# Designing a minibinder for a Lachnospiraceae anti-sigma F factor antagonist

The target is the anti-sigma F factor antagonist from Lachnospiraceae.

Target sequence: MQLNFDKVNNILIVSIEGEIDHHTAEEIRTRIEDEFYSLNVKNMIFDFSKVTFMDSSGIGMVIGRYKYVKNFGGKVVVAKVNETFDRIFKISGLYKIIKCYETLDEAVSAISGVIK

Starting binder: MLTKEEIVKEIIKSGKALLIVYYQRDRGEISDEEIEKFEKAFLKGDEEAMEEILEELVDKDPDEFLEFLAE

Predicted complex (target, then binder):
């Protein structure tokens, strides 16, 4: 599993490559929180384009980051979700609290232009 | 004001039950065995089994679950 971070304005873009399971989800959580705090960002986008496997630990990790970011008044969205993970996110109810976008540009635009 | 039982029923009706259970796993508040039991109940539509697990979680912190319902 590899994790890559980019910053666009006050948005942290988290790109995950490989498998998200119970072990890697814990590492991802720690690294995201460190980076989010360090960069003093407010919002988060998960890029799923290179994720090859995800179990319920991965879903929990995403939800946990949603609650974490929300405590700072920020938003979390997901991007580039393939058909397999789209079905998993629908069944789990993730889309009831987190929106999905086809591209990173769309996700960035939605966070920057959406007033809730 | 919702009772514990009403909160649990609203969670199930909302379609957020799995979401909430997976969040509790991320927090370390539910075991892998309980998750597996809940997932089986969810796939079967066994509301009584789902309610049993959710009631224990809601008892600990009902306000957290009301937050999820409002989202």
């Amino acid at each position: 599993m590899q994790l890559n971070f980019d910053k666009v304005n006050n948005i942290l873009i988290v790109s995950i490559e490989g498998e998200i399971d119970h072990h890697t989800a814990e590492e991802i959580r720690t690294r995201i929180e460190d980076e989010f705090y360090s960069l003093n960002v407010k919002n988060m986008i998960f890029d799923f384009s290179k994720v090859t496997f995800m179990d319920s630990s991965g879903i929990g990790m995403v939800i946990g980051r949603y609650k974490y970011v929300k405590n700072f008044g920020g938003k979390v969205v997901v991007a580039k979700v393939n058909e397999t993970f789209d079905r998993i996110f629908k069944i789990s109810g993730l889309y009831k609290i987190i929106k999905c976008y086809e591209t990173l540009d769309e996700a960035v635009s939605a966070i920057s232009g959406v007033i809730k | 004001m919702l009772t514990k039982e009403e909160i649990v029923k609203e969670i199930i009706k909302s379609g957020k039950a799995l979401l909430i259970v997976y969040y509790q796993r991320d927090r370390g508040e539910i075991s892998d065995e309980e998750i597996e039991k809940f997932e089986k109940a969810f796939l079967k539509g066994d509301e009584e089994a789902m309610e049993e697990i959710l009631e224990e979680l809601v008892d600990k912190d009902p306000d957290e679950f009301l937050e999820f319902l409002a989202e």

Every structure and binding effect here comes from computation, with nothing measured.

## Design 1: V58A

V58A comes out ahead of the starting binder in the prediction and becomes the baseline. Neither valine nor alanine at this helix 4 position keeps a steady contact with the target. Elsewhere, binder E64 gains a salt bridge to target K67, so any benefit is probably indirect.

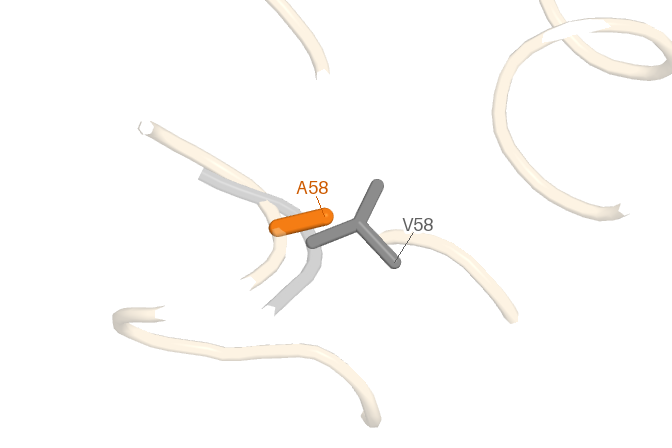
V58A, with no target residue near enough to draw; close-ups show old side chains in gray, new ones in orange and target residues in blue. Each close-up shows one of several predicted models, with close polar atoms joined by dashes; only those that persist from model to model count as bonds in the text.

## Design 2: R25Q

Predicted affinity increases sharply with R25Q, which is carried forward. In helix 2, arginine hydrogen-bonds to target S56 and S57 and rests against S57. Glutamine keeps only the S56 bond but fits against both serines. A shorter, neutral amide seems to suit these small polar residues better than a long, charged side chain.

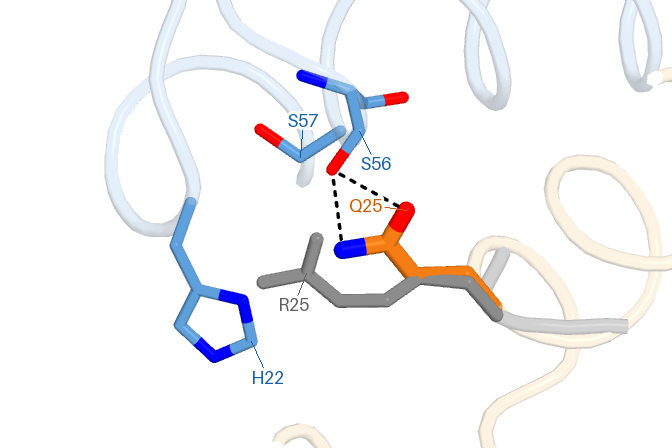
R25Q beside target H22, S56 and S57.

## Design 3: E39A

E39A is predicted to impair binding, so the baseline stays. This helix 3 glutamate only grazes target S56, and alanine loses even that. So faint a contact hardly explains the result; the glutamate's charge or its role within the binder may matter.

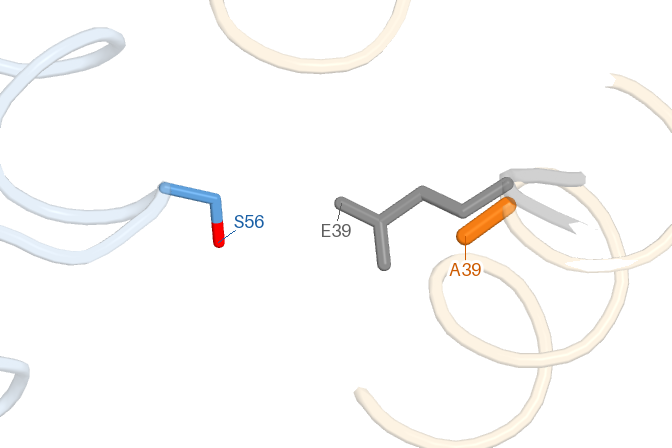
E39A near target S56.

## Design 4: E67D

E67D leaves predicted affinity essentially unchanged and is not kept. The helix 5 glutamate forms a salt bridge with target K67, which the shorter aspartate only just reaches. A nearby negative charge may be enough here.

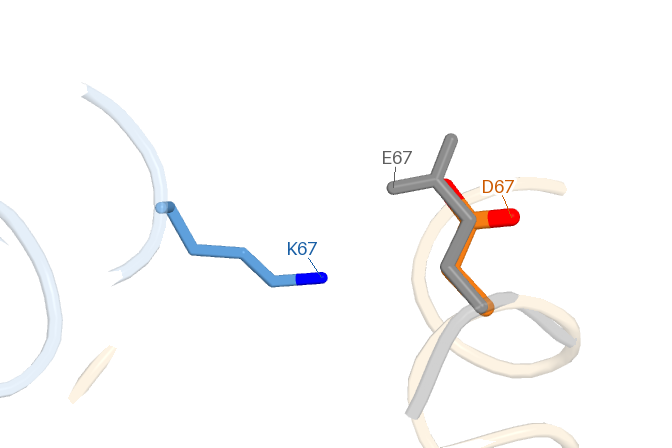
E67D next to target K67.

## Design 5: L18Y, Q25E, D26E

Together, L18Y, Q25E and D26E rank far worse than the baseline and are dropped. All lie in helix 2. Y18 retains leucine's contacts with target I91 and S92, and E26 retains aspartate's contact with G60 and salt bridges to R29 and R65. E25 still hydrogen-bonds to target S56 but leaves S57, while binder E64 and E71 lose their bridges to target K67. Adjacent acids at 25 and 26 may be unfavorable, though no mutation is isolated.

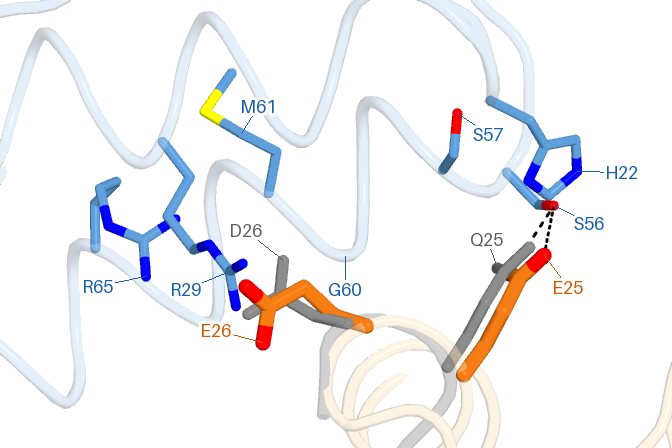
D26E and Q25E with target H22, R29, S56, S57, G60, M61 and R65.

## Design 6: E39A, D63E, E71D

The combination of E39A, D63E and E71D comes out behind in the prediction, and the baseline holds. A39 again loses the light touch on target S56, and position 63 in helix 5 has no lasting contact either way. At the binder's C-terminus, D71 keeps the hydrogen bond to target Y66 and the salt bridges to K67 and K70, but no longer reaches I97. E39A ranks worse alone and could account for the decline.

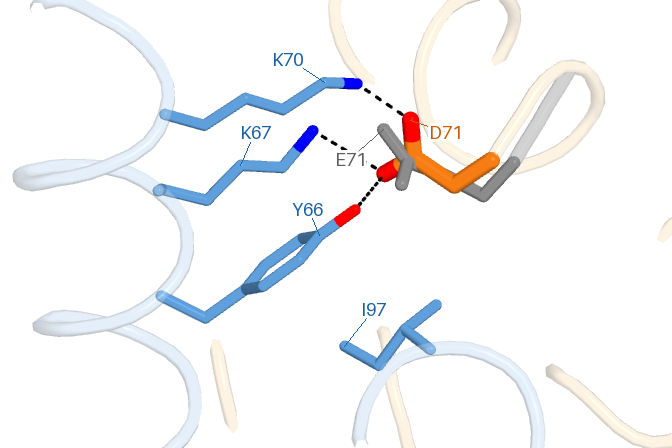
E71D among target Y66, K67, K70 and I97.

## Design 7: S14E, L18M, Y22F

With S14E, L18M and Y22F, predicted affinity decreases, so none is retained. Position 14 in helix 1 keeps its hydrogen bond to target K96, which uses the backbone. F22 lies against target S56, I59 and S92 as tyrosine does. M18 stays on S92 but loses I91. That lost hydrophobic contact is a plausible cost, although the other mutations may contribute.

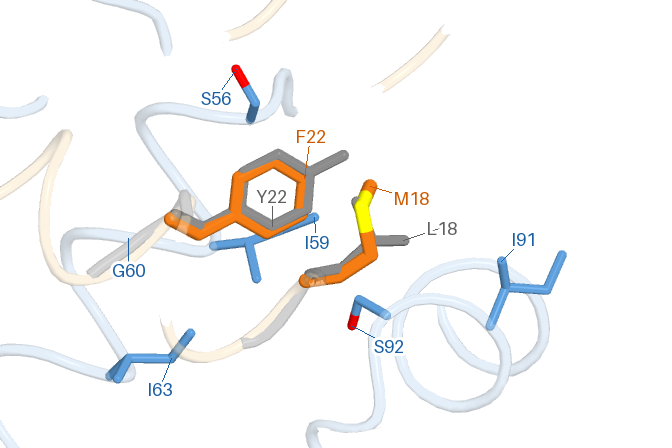
Y22F and L18M with target S56, I59, G60, I63, I91 and S92.

## Design 8: Y22L, E67R, E71S

Y22L, E67R and E71S are jointly predicted to diminish binding greatly and are discarded. L22 still meets target S56 and I59 but falls short of S92. R67 replaces a salt bridge with a like charge beside target K67, and S71 gives up the Y66 hydrogen bond and the bridges to K67 and K70. Binder S14 and K16 also lose target K96, and L18 loses I91, though L19 gains contact with S92. Removing acids that face lysines probably hurts, but the effects cannot be separated.

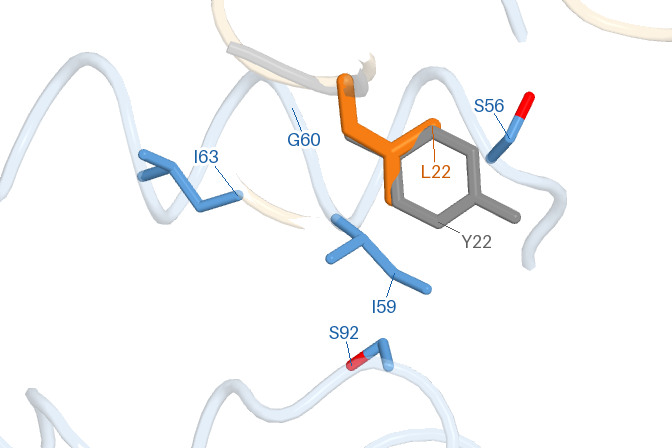
Y22L with target S56, I59, G60, I63 and S92.

## Design 9: Q25R, I30A, E39Q

Q25R, I30A and E39Q fall far behind in the prediction, leaving the baseline in place. R25 hydrogen-bonds to target S56 without glutamine's close fit against both serines. Loop position 30 stays off the target, and Q39 brushes S56 as glutamate does. Binder D26, F68 and E71 lose contact with target R65, I63 and I97, respectively. Undoing R25Q likely explains much of the drop.

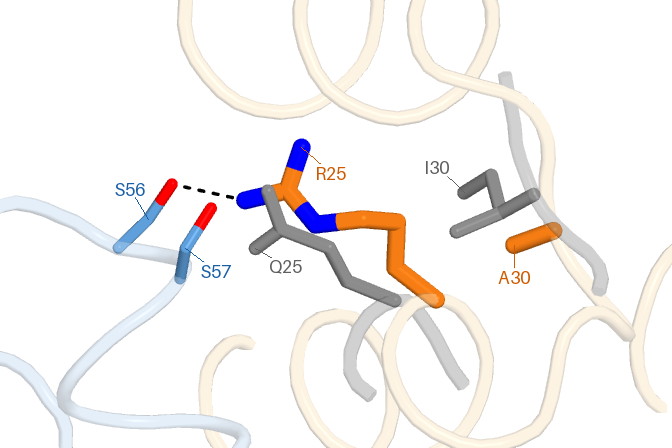
Q25R and I30A, shown with target S56 and S57.

## Design 10: E71D

On its own, E71D ranks level with the baseline and is not adopted. Aspartate loses target I97 and, in this model, the hydrogen bond to Y66, yet still leans on Y66 and bridges to K67 and K70. Charge appears to matter more than length.

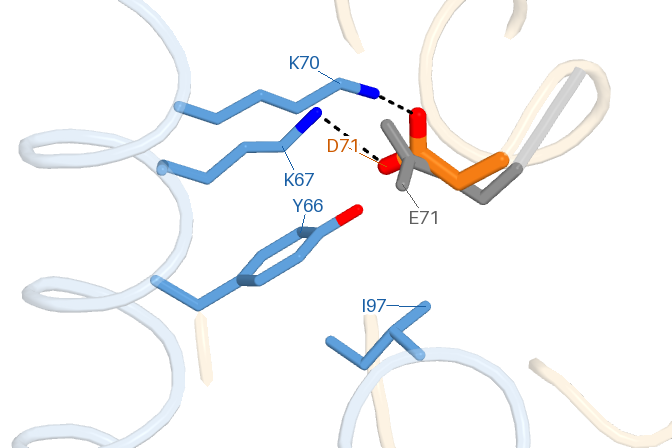
E71D facing target Y66, K67, K70 and I97.

## Design 11: L2M, E64L, E71D

L2M, E64L and E71D together are predicted to boost binding and form the new baseline. Position 2, in the N-terminal loop, stays clear of the target. L64 in helix 5 gives up glutamate's bridge to target K67. D71 keeps its polar links to Y66, K67 and K70 but loses I97, and backbone hydrogen bonds from binder S14 to target K96 and from L19 to S92 disappear.

These contacts do not explain the gain. Since E71D alone makes no difference, L2M, E64L or the combination is presumably responsible.

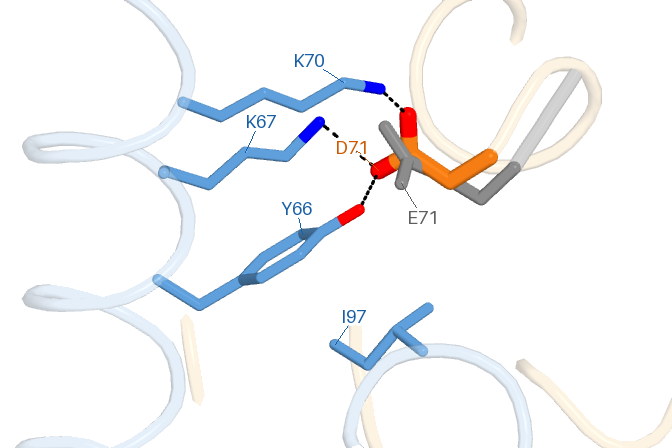
E71D alongside target Y66, K67, K70 and I97.

## Design 12: F42Y

F42Y has no appreciable effect on predicted binding, so phenylalanine stays. The helix 3 ring still sits against target I91, and the new hydroxyl allows a hydrogen bond to its backbone. Binder L18 loses I91 and Y22 loses S92, which may cancel the benefit.

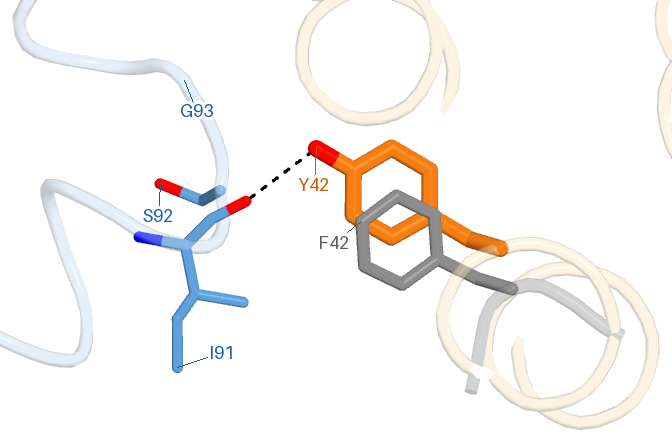
F42Y beside target I91, S92 and G93.

## Design 13: Q25E, D26N, D32N

Predicted affinity decreases steeply with Q25E, D26N and D32N, and the set is dropped. E25 keeps the hydrogen bond to target S56 but loses the snug fit against S56 and S57. Neutral N26 remains on G60 without the salt bridge to R65, and N32 in helix 3 loses a marginal contact with target H22. Both designs containing Q25E rank far worse, which casts suspicion on it, but the missing bridge could matter too.

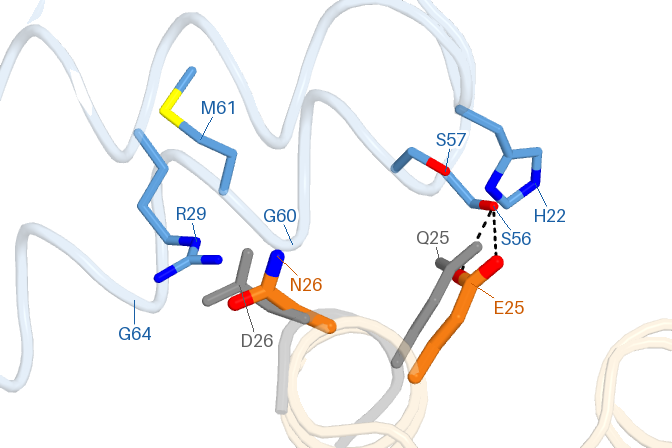
D26N and Q25E with target H22, R29, S56, S57, G60, M61 and G64.

## Design 14: S14N, E39D, D71Y

S14N, E39D and D71Y rank worse as a group and are not kept. N14 restores the backbone hydrogen bond to target K96, while D39 no longer reaches S56. Y71 spreads across target Y66, K67, K70 and I97 but forfeits the hydrogen bond and salt bridges, and binder L19 loses target L94. Ring contact may be a poor substitute for charge here, though E39D is also a candidate.

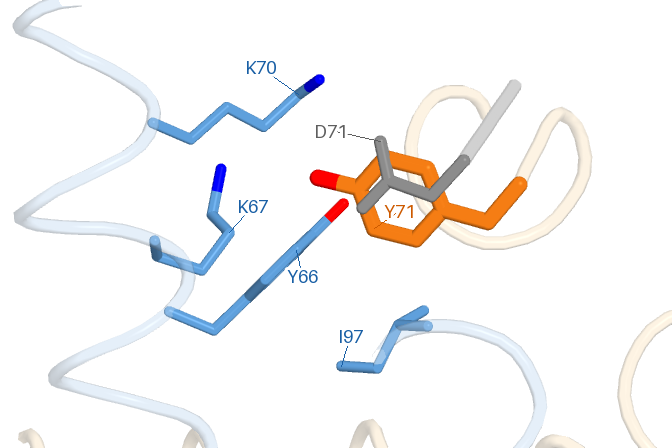
D71Y against target Y66, K67, K70 and I97.

## Design 15: D32L

The prediction hardly moves with D32L, and the baseline stands. Aspartate only skims target H22 and leucine makes no steady contact, suggesting that this position contributes little.

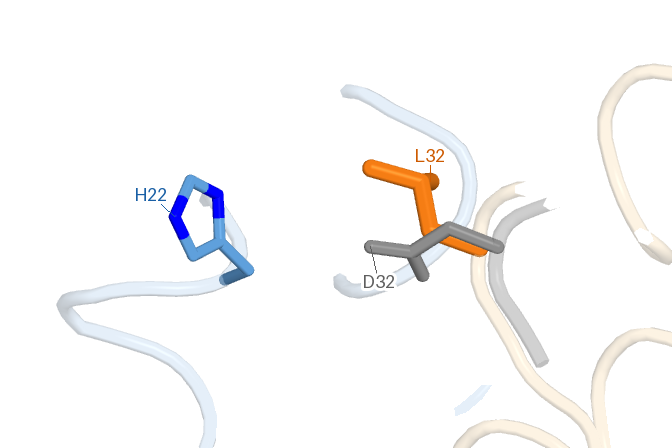
D32L near target H22.

## Design 16: G15D

G15D ties with the baseline in the prediction and is left out. Both residues at this loop position make only glancing contact with target S92, G93 and K96. The added acid forms no salt bridge with that lysine.

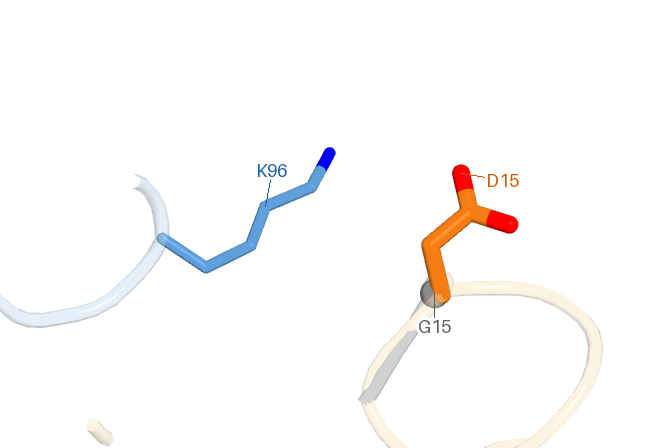
G15D near target K96.

## Design 17: E67Y

E67Y is predicted to impair binding severely and is not retained. Tyrosine lies against target K67 but cannot form glutamate's salt bridge. Because aspartate is tolerated without that bridge, the likelier cause is lost negative charge, added bulk or both.

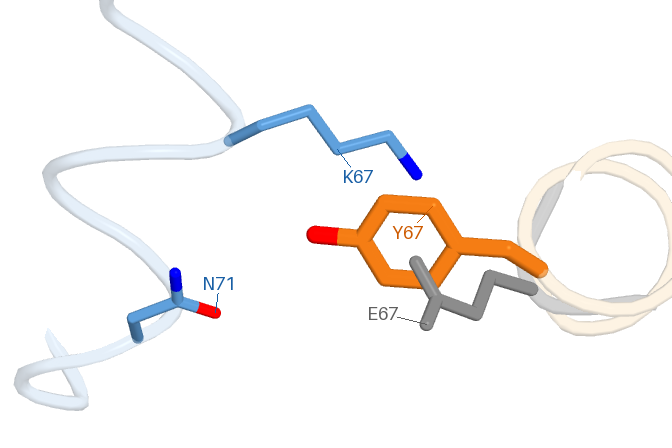
E67Y with target K67 and N71.

## The final design

Design 11 is the best overall, carrying L2M, R25Q, V58A, E64L and E71D. It ranks far better than the starting binder, and its interface is predicted with confidence.

Final binder: MMTKEEIVKEIIKSGKALLIVYYQQDRGEISDEEIEKFEKAFLKGDEEAMEEILEELADKDPDLFLEFLAD

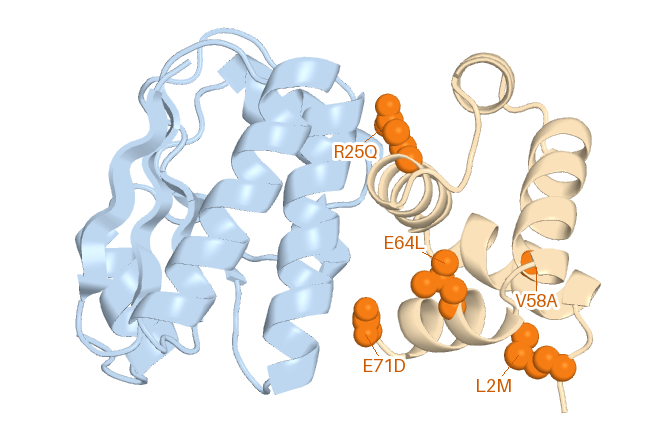
The final complex, with the target in pale blue, the binder in pale orange and side chains that differ from the start as orange spheres.

## What this target wants from a binder

The predictions favor a hydrophobic center built around helix 2. Binder L18 and F42 cover target I91, L19 meets I63, L94 and I97, Y22 spans S56, I59 and S92, and Y23 and F68 lie against I63 and K67. L19, Y23 and F68 are never varied, so their importance is inferred from contacts. Position 42 accepts either phenylalanine or tyrosine, while changes at 18 and 22 appear only in combinations that rank worse.

Beside target S56 and S57, the favored residue is neutral glutamine at binder position 25. Arginine ranks far worse there, as do the combinations containing glutamate.

Around the center, the predictions favor acids facing the target's basic residues: binder D26 toward R65, position 67 toward K67, and position 71 toward K67 and K70. Aspartate and glutamate rank alike at 67 and 71. Binder E39 also looks worth keeping despite its faint contact, whereas the acid at 64 is dispensable.

The clearest things to avoid are arginine at 25, tyrosine at 67 and alanine at 39, each of which ranks worse as a single difference. An extra hydrogen bond or added ring contact does not by itself raise predicted affinity.